The target, a DUF2019 domain-containing protein from Hyphomicrobiales: MPRFAEISIAQYNANLDLDTRRYNRLFDQMMIISDELKRRPGDHRRYLSSLYQHPNTKVRAKAAIHTLAVLPEEARKVLEEVGSLKGYSGPMDARGILRALDEGTYVPE

The starting design, an 86-residue minibinder: MKSIEDLIRYLISSSEDEIEEFLEEIEEKFYKLGKGLELENITNFVYRAAILIKQEIKEGKESKEEIIKKAAKKQSKAFSIVLKLQ

Here is the predicted structure of the unmutated complex.
């Protein structure tokens, strides 16, 4: 859980610094962690819900996105809360995926 | 819009809310291509770049056209992705 939050914060900072390469490396690292959790019996991605109240909205958005398949109702609620906020950059991420969920253009797996 | 510089001119002439609305439409297209999670960073970068360009123009240390040309080169990949889908 701490590693996932650290990567999310680093992604936020890479966005602020316009550092595309760093963001993409961090995206790959996050997917490795998420895939590892997914492979564990019972799908350990559910434990990312411990990050739903993190003070950084990017962390909350990323945790919710990565729990949509296992905790669909709880994750959606977090995305709705984050998406209602002003600010860079988690709120825009949250609004984007909520629209995609509603339109069927994103299906959590 | 036909060029990255034209896209930049559009973004810097828009309010923050208008930029956000424009980029949320681009994000919608990313999801239709099945690449929404991978490309969400592009709209975030373009929003941030537009804000920084506005700030740099306001500071007045270089001409607006010089700032736009430099930004187009620096962030060409991100801007070109958005330009393709707008």
């Amino acid at each position: 859980m701490p590693r996932f939050a650290e990567i999310s914060i680093a992604q936020y900072n890479a966005n602020l610094d316009l550092d595309t390469r760093r963001y993409n490396r961090l995206f790959d690292q996050m997917m490795i962690i998420s895939d590892e959790l997914k492979r564990r019996p019972g799908d350990h991605r559910r434990y990312l819900s411990s990050l739903y109240q993190h003070p950084n909205t990017k962390v909350r958005a990323k945790a919710a996105i990565h729990t949509l398949a296992v905790l669909p109702e709880e994750a959606r609620k977090v995305l709705e809360e984050v998406g209602s906020l002003k600010g860079y950059s988690g709120p825009m991420d949250a609004r984007g995926i909520l629209r995609a969920l509603d339109e069927g253009t994103y299906v959590p797996e | 819009m036909k060029s990255i510089e034209d896209l930049i001119r559009y973004l810097i002439s828009s309010s923050e809310d208008e930029i956000e609305e424009f980029l949320e439409e681009i994000e919608e297209k990313f999801y239709k291509l099945g690449k929404g999670l991978e490309l969400e960073n592009i709209t975030n970068f373009v929003y941030r770049a537009a804000i920084l360009i506005k700030q740099e123009i306001k500071e007045g240390k270089e001409s607006k056209e010089e700032i736009i040309k430099k930004a187009a080169k620096k962030q060409s990949k991100a801007f070109s992705i958005v330009l393709k889908l707008q």

The site was mostly helical. The target offered nonpolar surface at L18, Y23, F27 and Y88, and in a patch formed by I65, I97, A100 and Y106. Its charged residues included the basic K58, K62, K86, R95 and R99 and the acidic D93 and E103. The binder met this surface chiefly with helices 2 and 3. All structures and binding effects here were predicted by computation, and none was measured in an experiment.

Step 1 swapped in E28A, Y31W and K32A on binder helix 2 and L37E on helix 3. The predicted affinity exceeded that of the starting design. The larger W31 kept the tyrosine's contacts with target I97, A100 and Y106, giving up G96 and reaching I65. E37 still lay against target F27, but traded the leucine's other nonpolar contacts for a salt bridge to K62 and a hydrogen bond to H66. A28 lost a salt bridge to target R99 but removed an acid from beside E103, and A32 settled against target T105. Any of these could have helped, and all four were carried forward as the running best.

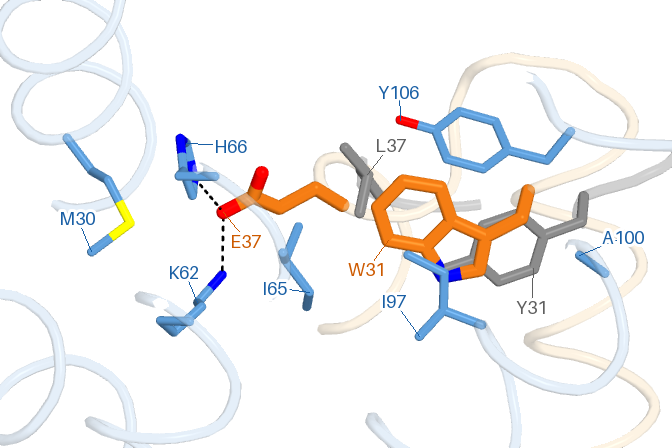
Y31W and L37E near target K62, I65, H66 and Y106, with old side chains gray, new ones orange and target residues blue. Dashes in these pictures mark polar contacts in a single prediction; the text counts only contacts that most of the models share.

Step 2 made E24R and N44E. Of the running best and this variant, the better predicted binder was by far the running best. Binder E24 had formed salt bridges with target R95 and R99, where arginine now put like charges together. On helix 3, E44 gained a salt bridge to target K58 but sat close to the acidic D93 and lost the backbone hydrogen bond to Y88. Repulsion at either position was a plausible cause.

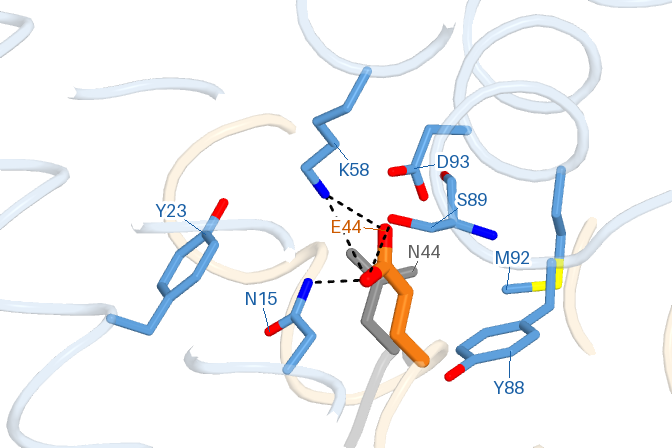
N44E among target N15, K58, Y88, S89 and D93.

In step 3, carrying E24D and A32D, the binder formed a modelled interaction far weaker than that of the running best. The shorter D24 kept the salt bridge to target R95 but not to R99. D32 gained a hydrogen bond to target T105 while bringing negative charge near E103. Shorter reach or new repulsion could have been responsible, and the step did not separate them.

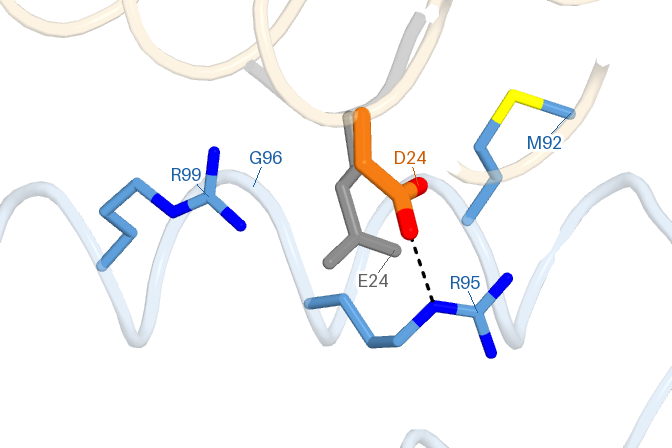
E24D beside target M92, R95 and R99.

Step 4 changed the binder by E25D and E37G, and predicted binding was impaired. D25 formed a salt bridge with target R99, which the glutamate had only rested against. Glycine at 37, however, gave up the bonds to target K62 and H66 and most of the contact with F27. That loss, perhaps with glycine's tendency to loosen a helix, seemed the likelier cause.

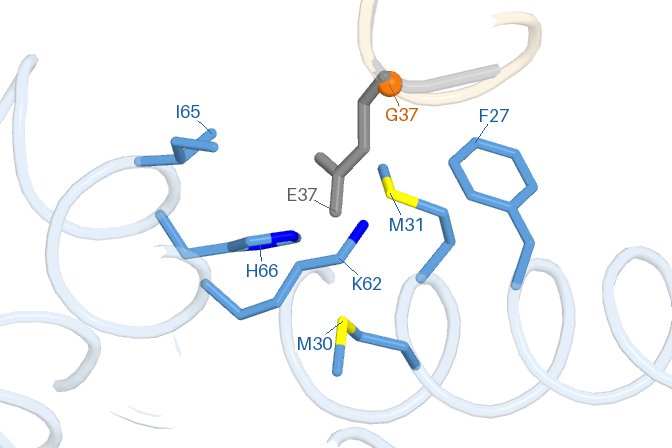
E37G facing target F27, K62 and H66.

Step 5 combined D17F, E27Y, N41Y and N44Y. The computed affinity trailed that of the running best by a wide margin. F17 lost the aspartate's salt bridge to target K86 and found no stable partner. Y41 and Y44 lay against the target but gave up the asparagines' hydrogen bonds to its N24 and N15, respectively, while Y27 rested on target D93 and G96. Aromatic bulk apparently did not repay the lost polar contacts.

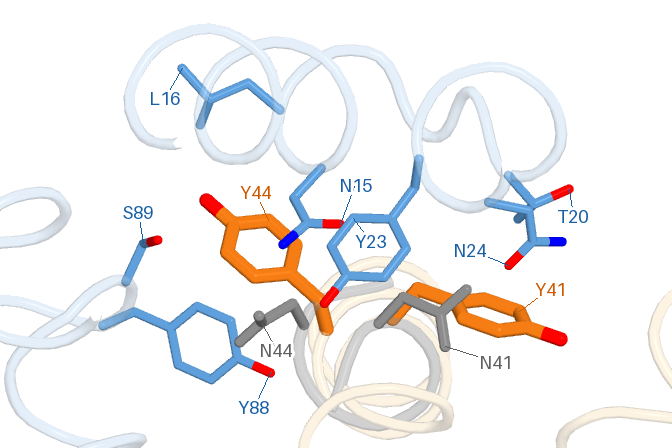
N44Y and N41Y near target N15, Y23, N24 and Y88.

Step 6 introduced E25Y, E27R, E40H and N44R. Between this variant and the running best, the prediction strongly favored the running best. The variant could not be placed reliably on the target, so its contacts were unknown. Binder E40 had paired with target K58 and K62, and removing that acid while adding arginine a turn away may have left too much positive charge there.

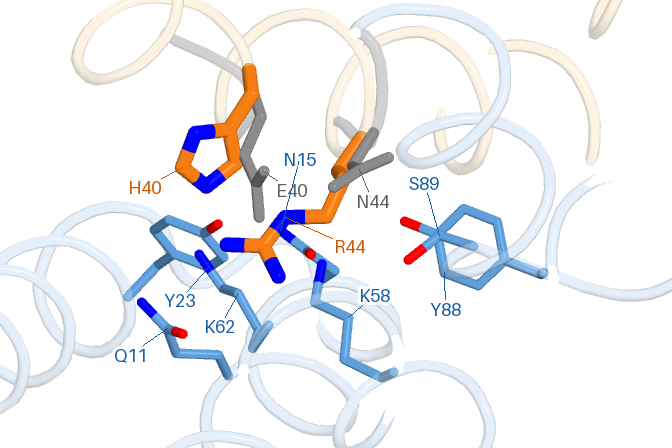
E40H and N44R, laid onto the earlier design's pose, near target Y23, K58, K62 and Y88.

In step 7, with E24S, A28Y, W31F and R48Q, the predicted interaction was much weaker than the running best's. S24 exchanged the salt bridges to target R95 and R99 for hydrogen bonds to the backbone of M92 and G96. The smaller F31 no longer reached target I65 or A100, and Q48 lost target Y88. Y28 added packing and a hydrogen bond to target E103, but the combined losses seemed to outweigh that gain.

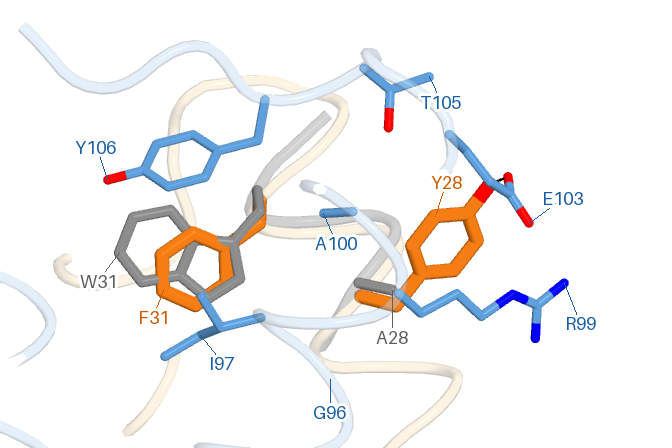
W31F and A28Y against target I97, R99, A100, E103 and Y106.

Step 8 altered the binder by W31Y and E38K, with no net effect on predicted binding. Y31 held target I97 and Y106 but lost I65 and A100, while binder A28 picked up contact with target G96 and A100, possibly compensating. K38 lay on target F27 as the glutamate had, suggesting that this contact depended little on charge. Neither swap was kept.

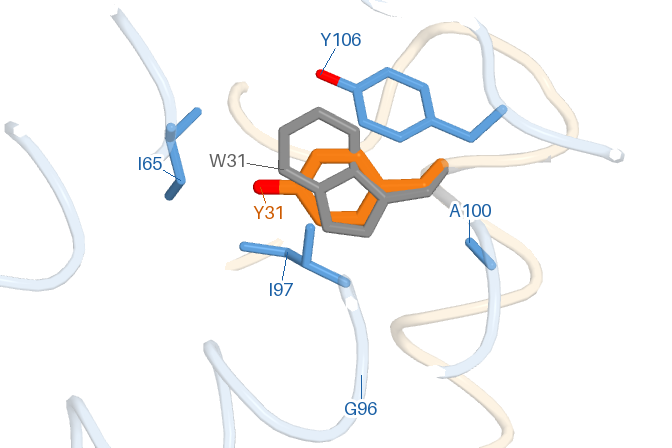
W31Y beside target I65, I97, A100 and Y106.

Step 9 made E27S, W31Y, N41G and F45H. The expected affinity about equalled that of the running best, which stayed in place. S27 removed an acid from beside target D93, and Y31 covered most of the tryptophan's patch. G41 lost the hydrogen bond to target N24 and most contact with Y23, while H45 stayed on target L18 and hydrogen bonded to T20. These changes may have cancelled, or each may have mattered little.

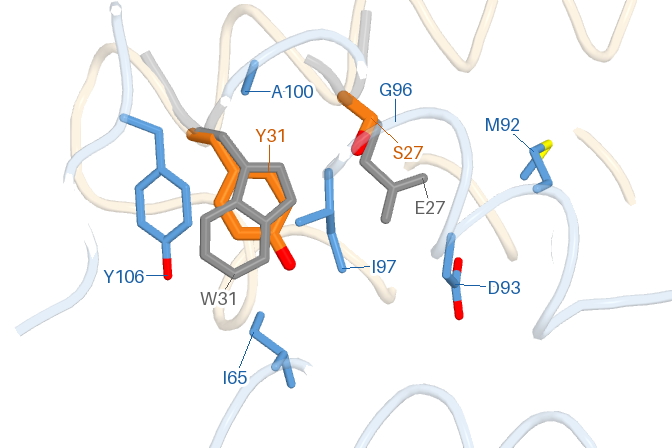
W31Y and E27S near target D93, G96, I97 and Y106.

Step 10 paired E24Y with E40V. Of the two designs, the running best was predicted to be much the better binder. Y24 lay along target R95 and R99 and hydrogen bonded to R95, but could not pair with their charges. V40 only grazed target D93, having lost the glutamate's salt bridges to K58 and K62 and its hydrogen bond to Y23. Both swaps removed charge pairing, and either could have driven the decline.

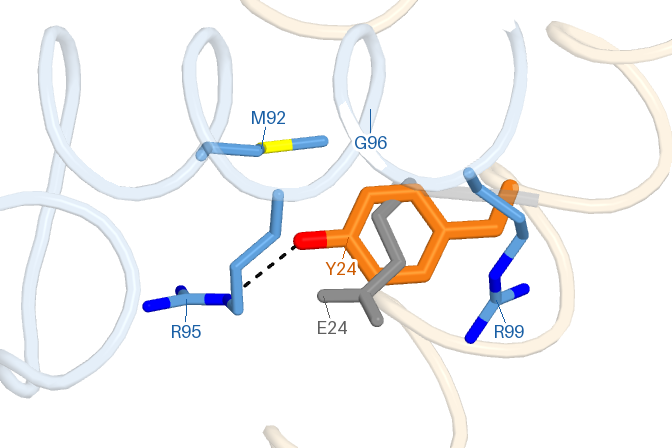
E24Y beside target R95, G96 and R99.

In step 11, carrying E40L and F45H, the binder formed a stronger modelled interaction than the running best. L40 also gave up the glutamate's polar bonds, but it packed against target D93, which the shorter valine had hardly reached. Filling that space without a repelling charge may have been the benefit. H45 kept the phenylalanine's contact with target L18 and lost T20. F45H had appeared in the neutral step 9, which pointed toward leucine without isolating it. Both swaps joined the running best.

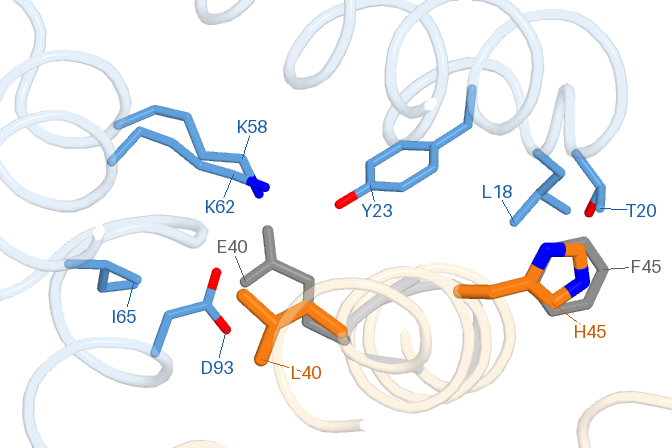
E40L and F45H near target L18, T20, K58, K62 and D93.

Step 12 changed this new design by E20Q and E38R, and predicted binding declined. On helix 2, Q20 stayed against target M92 but reduced the salt bridge with R95 to a hydrogen bond. On helix 3, R38 kept target F27 and added a salt bridge to D28. With charge pairing lost in one place and gained in another, the contacts did not settle the cause.

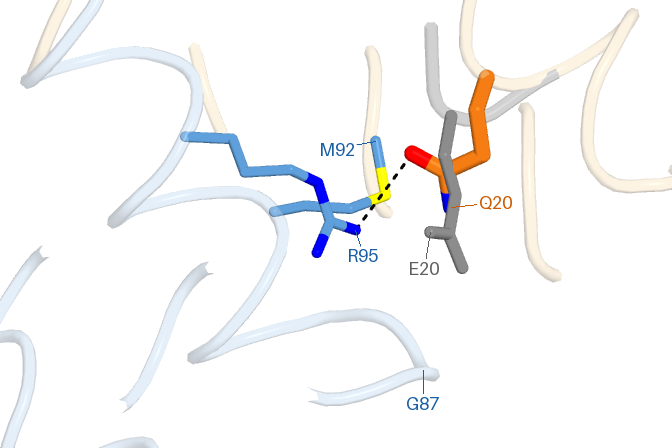
E20Q beside target G87, M92 and R95.

Step 13 brought in E20R, E25R, E27N and E37D. The predicted affinity roughly matched that of the running best, and the swaps were not kept. D37 preserved the bonds to target K62 and H66, suggesting that a shorter acid could serve there. R20 put positive charge near target R95, R25 lay on target R99, and N27 removed the like charge beside target D93. That relief may have offset the new repulsion, and an acid at binder position 20 appeared dispensable in this combination.

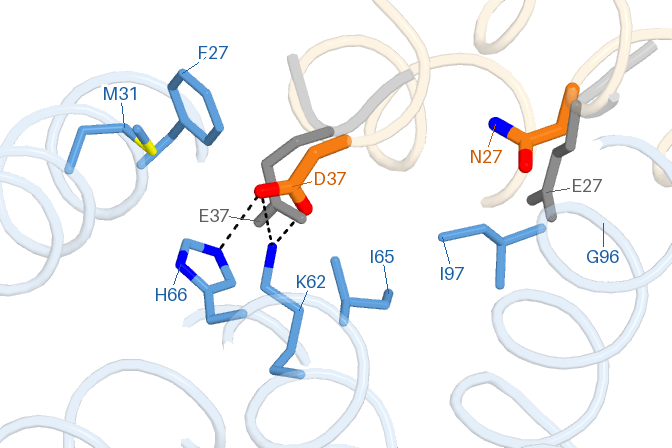
E37D and E27N near target F27, K62, H66 and G96.

Step 14 made E38R and I53T. Of the variant and the running best, the better computed binder was the running best, by a large margin. R38 again bridged to target D28. Binder position 53 made no lasting target contact with either side chain, so the contacts offered no clear explanation. A polar threonine may have disturbed the binder's own packing, though R38 had now appeared in two declines and remained suspect.

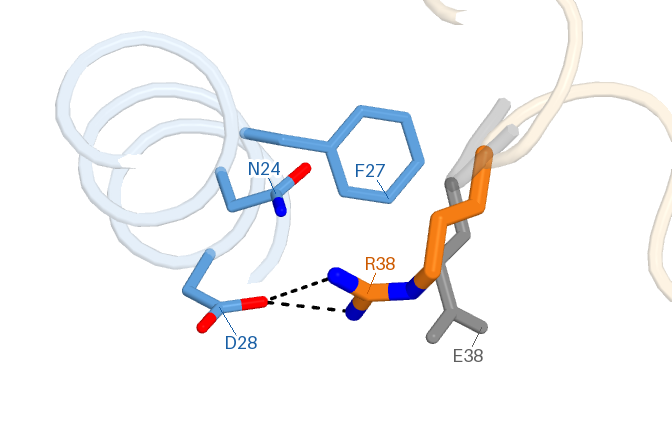
E38R beside target N24, F27 and D28.

In step 15, bearing E27A and N41G, the binder formed a predicted interaction about as strong as that of the running best, which was retained. A27 lost both the packing and the like charge at target D93. G41 lost the hydrogen bond to target N15 and most contact with Y23, but binder N44 took up a hydrogen bond to N15. As in step 9, neither replaced side chain seemed essential.

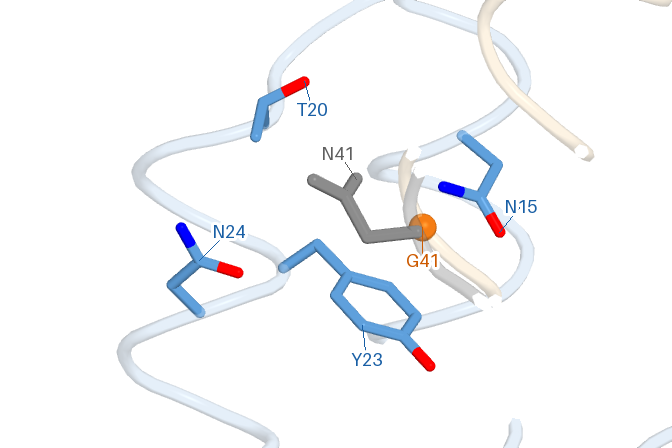
N41G near target N15, T20, Y23 and N24.

Step 16 changed the binder by E20R, L23Y, L40Q and R48Q, and a large loss of predicted binding followed. R20 sat near the like charges of target K86 and R95, and Q48 lost the arginine's hydrogen bond to the backbone of target L16. Y23 of the binder kept contact with target M92, while Q40 stayed on target D93 and hydrogen bonded to K62. E20R had been tolerated in step 13, whereas R48Q had also featured in the steep drop of step 7, making it a suspect, though an unproven one.

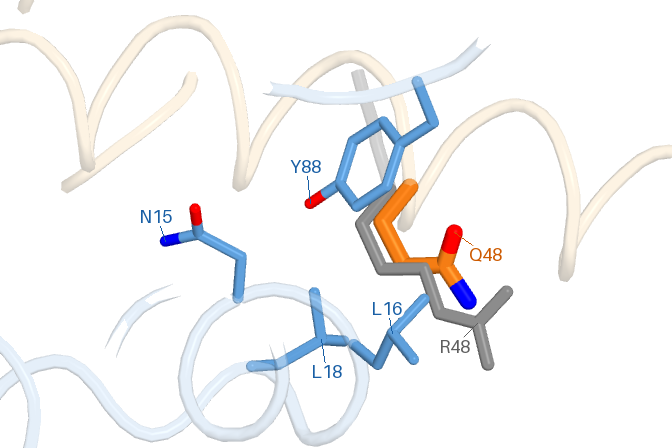
R48Q beside target L16, L18 and Y88.

Step 17 made A32H and H45A. The modelled affinity was about level with that of the running best, and neither swap was kept. H32 lay against target T105 and hydrogen bonded to its backbone, where alanine had scarcely touched. A45 gave up most of the histidine's contact with target L18. A gain on one helix may have balanced a loss on the other.

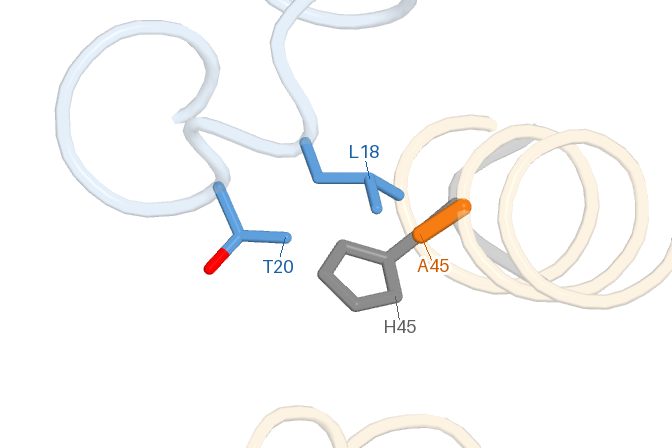
H45A near target L18 and T20.

The best design overall came from step 11. It carried E28A, Y31W, K32A, L37E, E40L and F45H, had a confidently modelled interface, and was predicted to bind far better than the start.

Its sequence: MKSIEDLIRYLISSSEDEIEEFLEEIEAKFWALGKGEELLNITNHVYRAAILIKQEIKEGKESKEEIIKKAAKKQSKAFSIVLKLQ

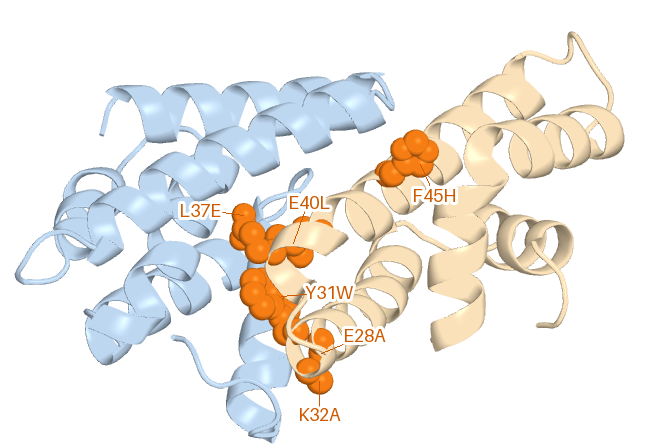
The whole final complex, with the target pale blue, the binder pale orange and the side chains that differ from the start as orange spheres.

On binder helix 2, the predictions favored glutamate at 24, facing target R95 and R99. Every variant that replaced it fared far worse, although each carried other swaps, and its bridge to R99 was lost in several neutral steps. Position 31 suited a large aromatic on the target's I65, I97, A100 and Y106 patch, with tryptophan in the best design and tyrosine tolerated. Alanine served at 28 and 32, keeping acids away from target E103.

On binder helix 3, the predictions favored an acid at 37 for target K62 and H66, and leucine at 40 against target D93. They also favored keeping asparagine at 44 for hydrogen bonds to target Y88, S89 and D93, and arginine at 48 across target L16, L18 and Y88. Binder positions 27, 41 and 45 accepted small side chains. Since swaps always came in groups, what to avoid was also an inference: replacing binder E24 or R48, stripping the side chain from 37, placing an acid at 32, putting charged or bulky residues at 44, and introducing arginine at 38 or threonine at 53.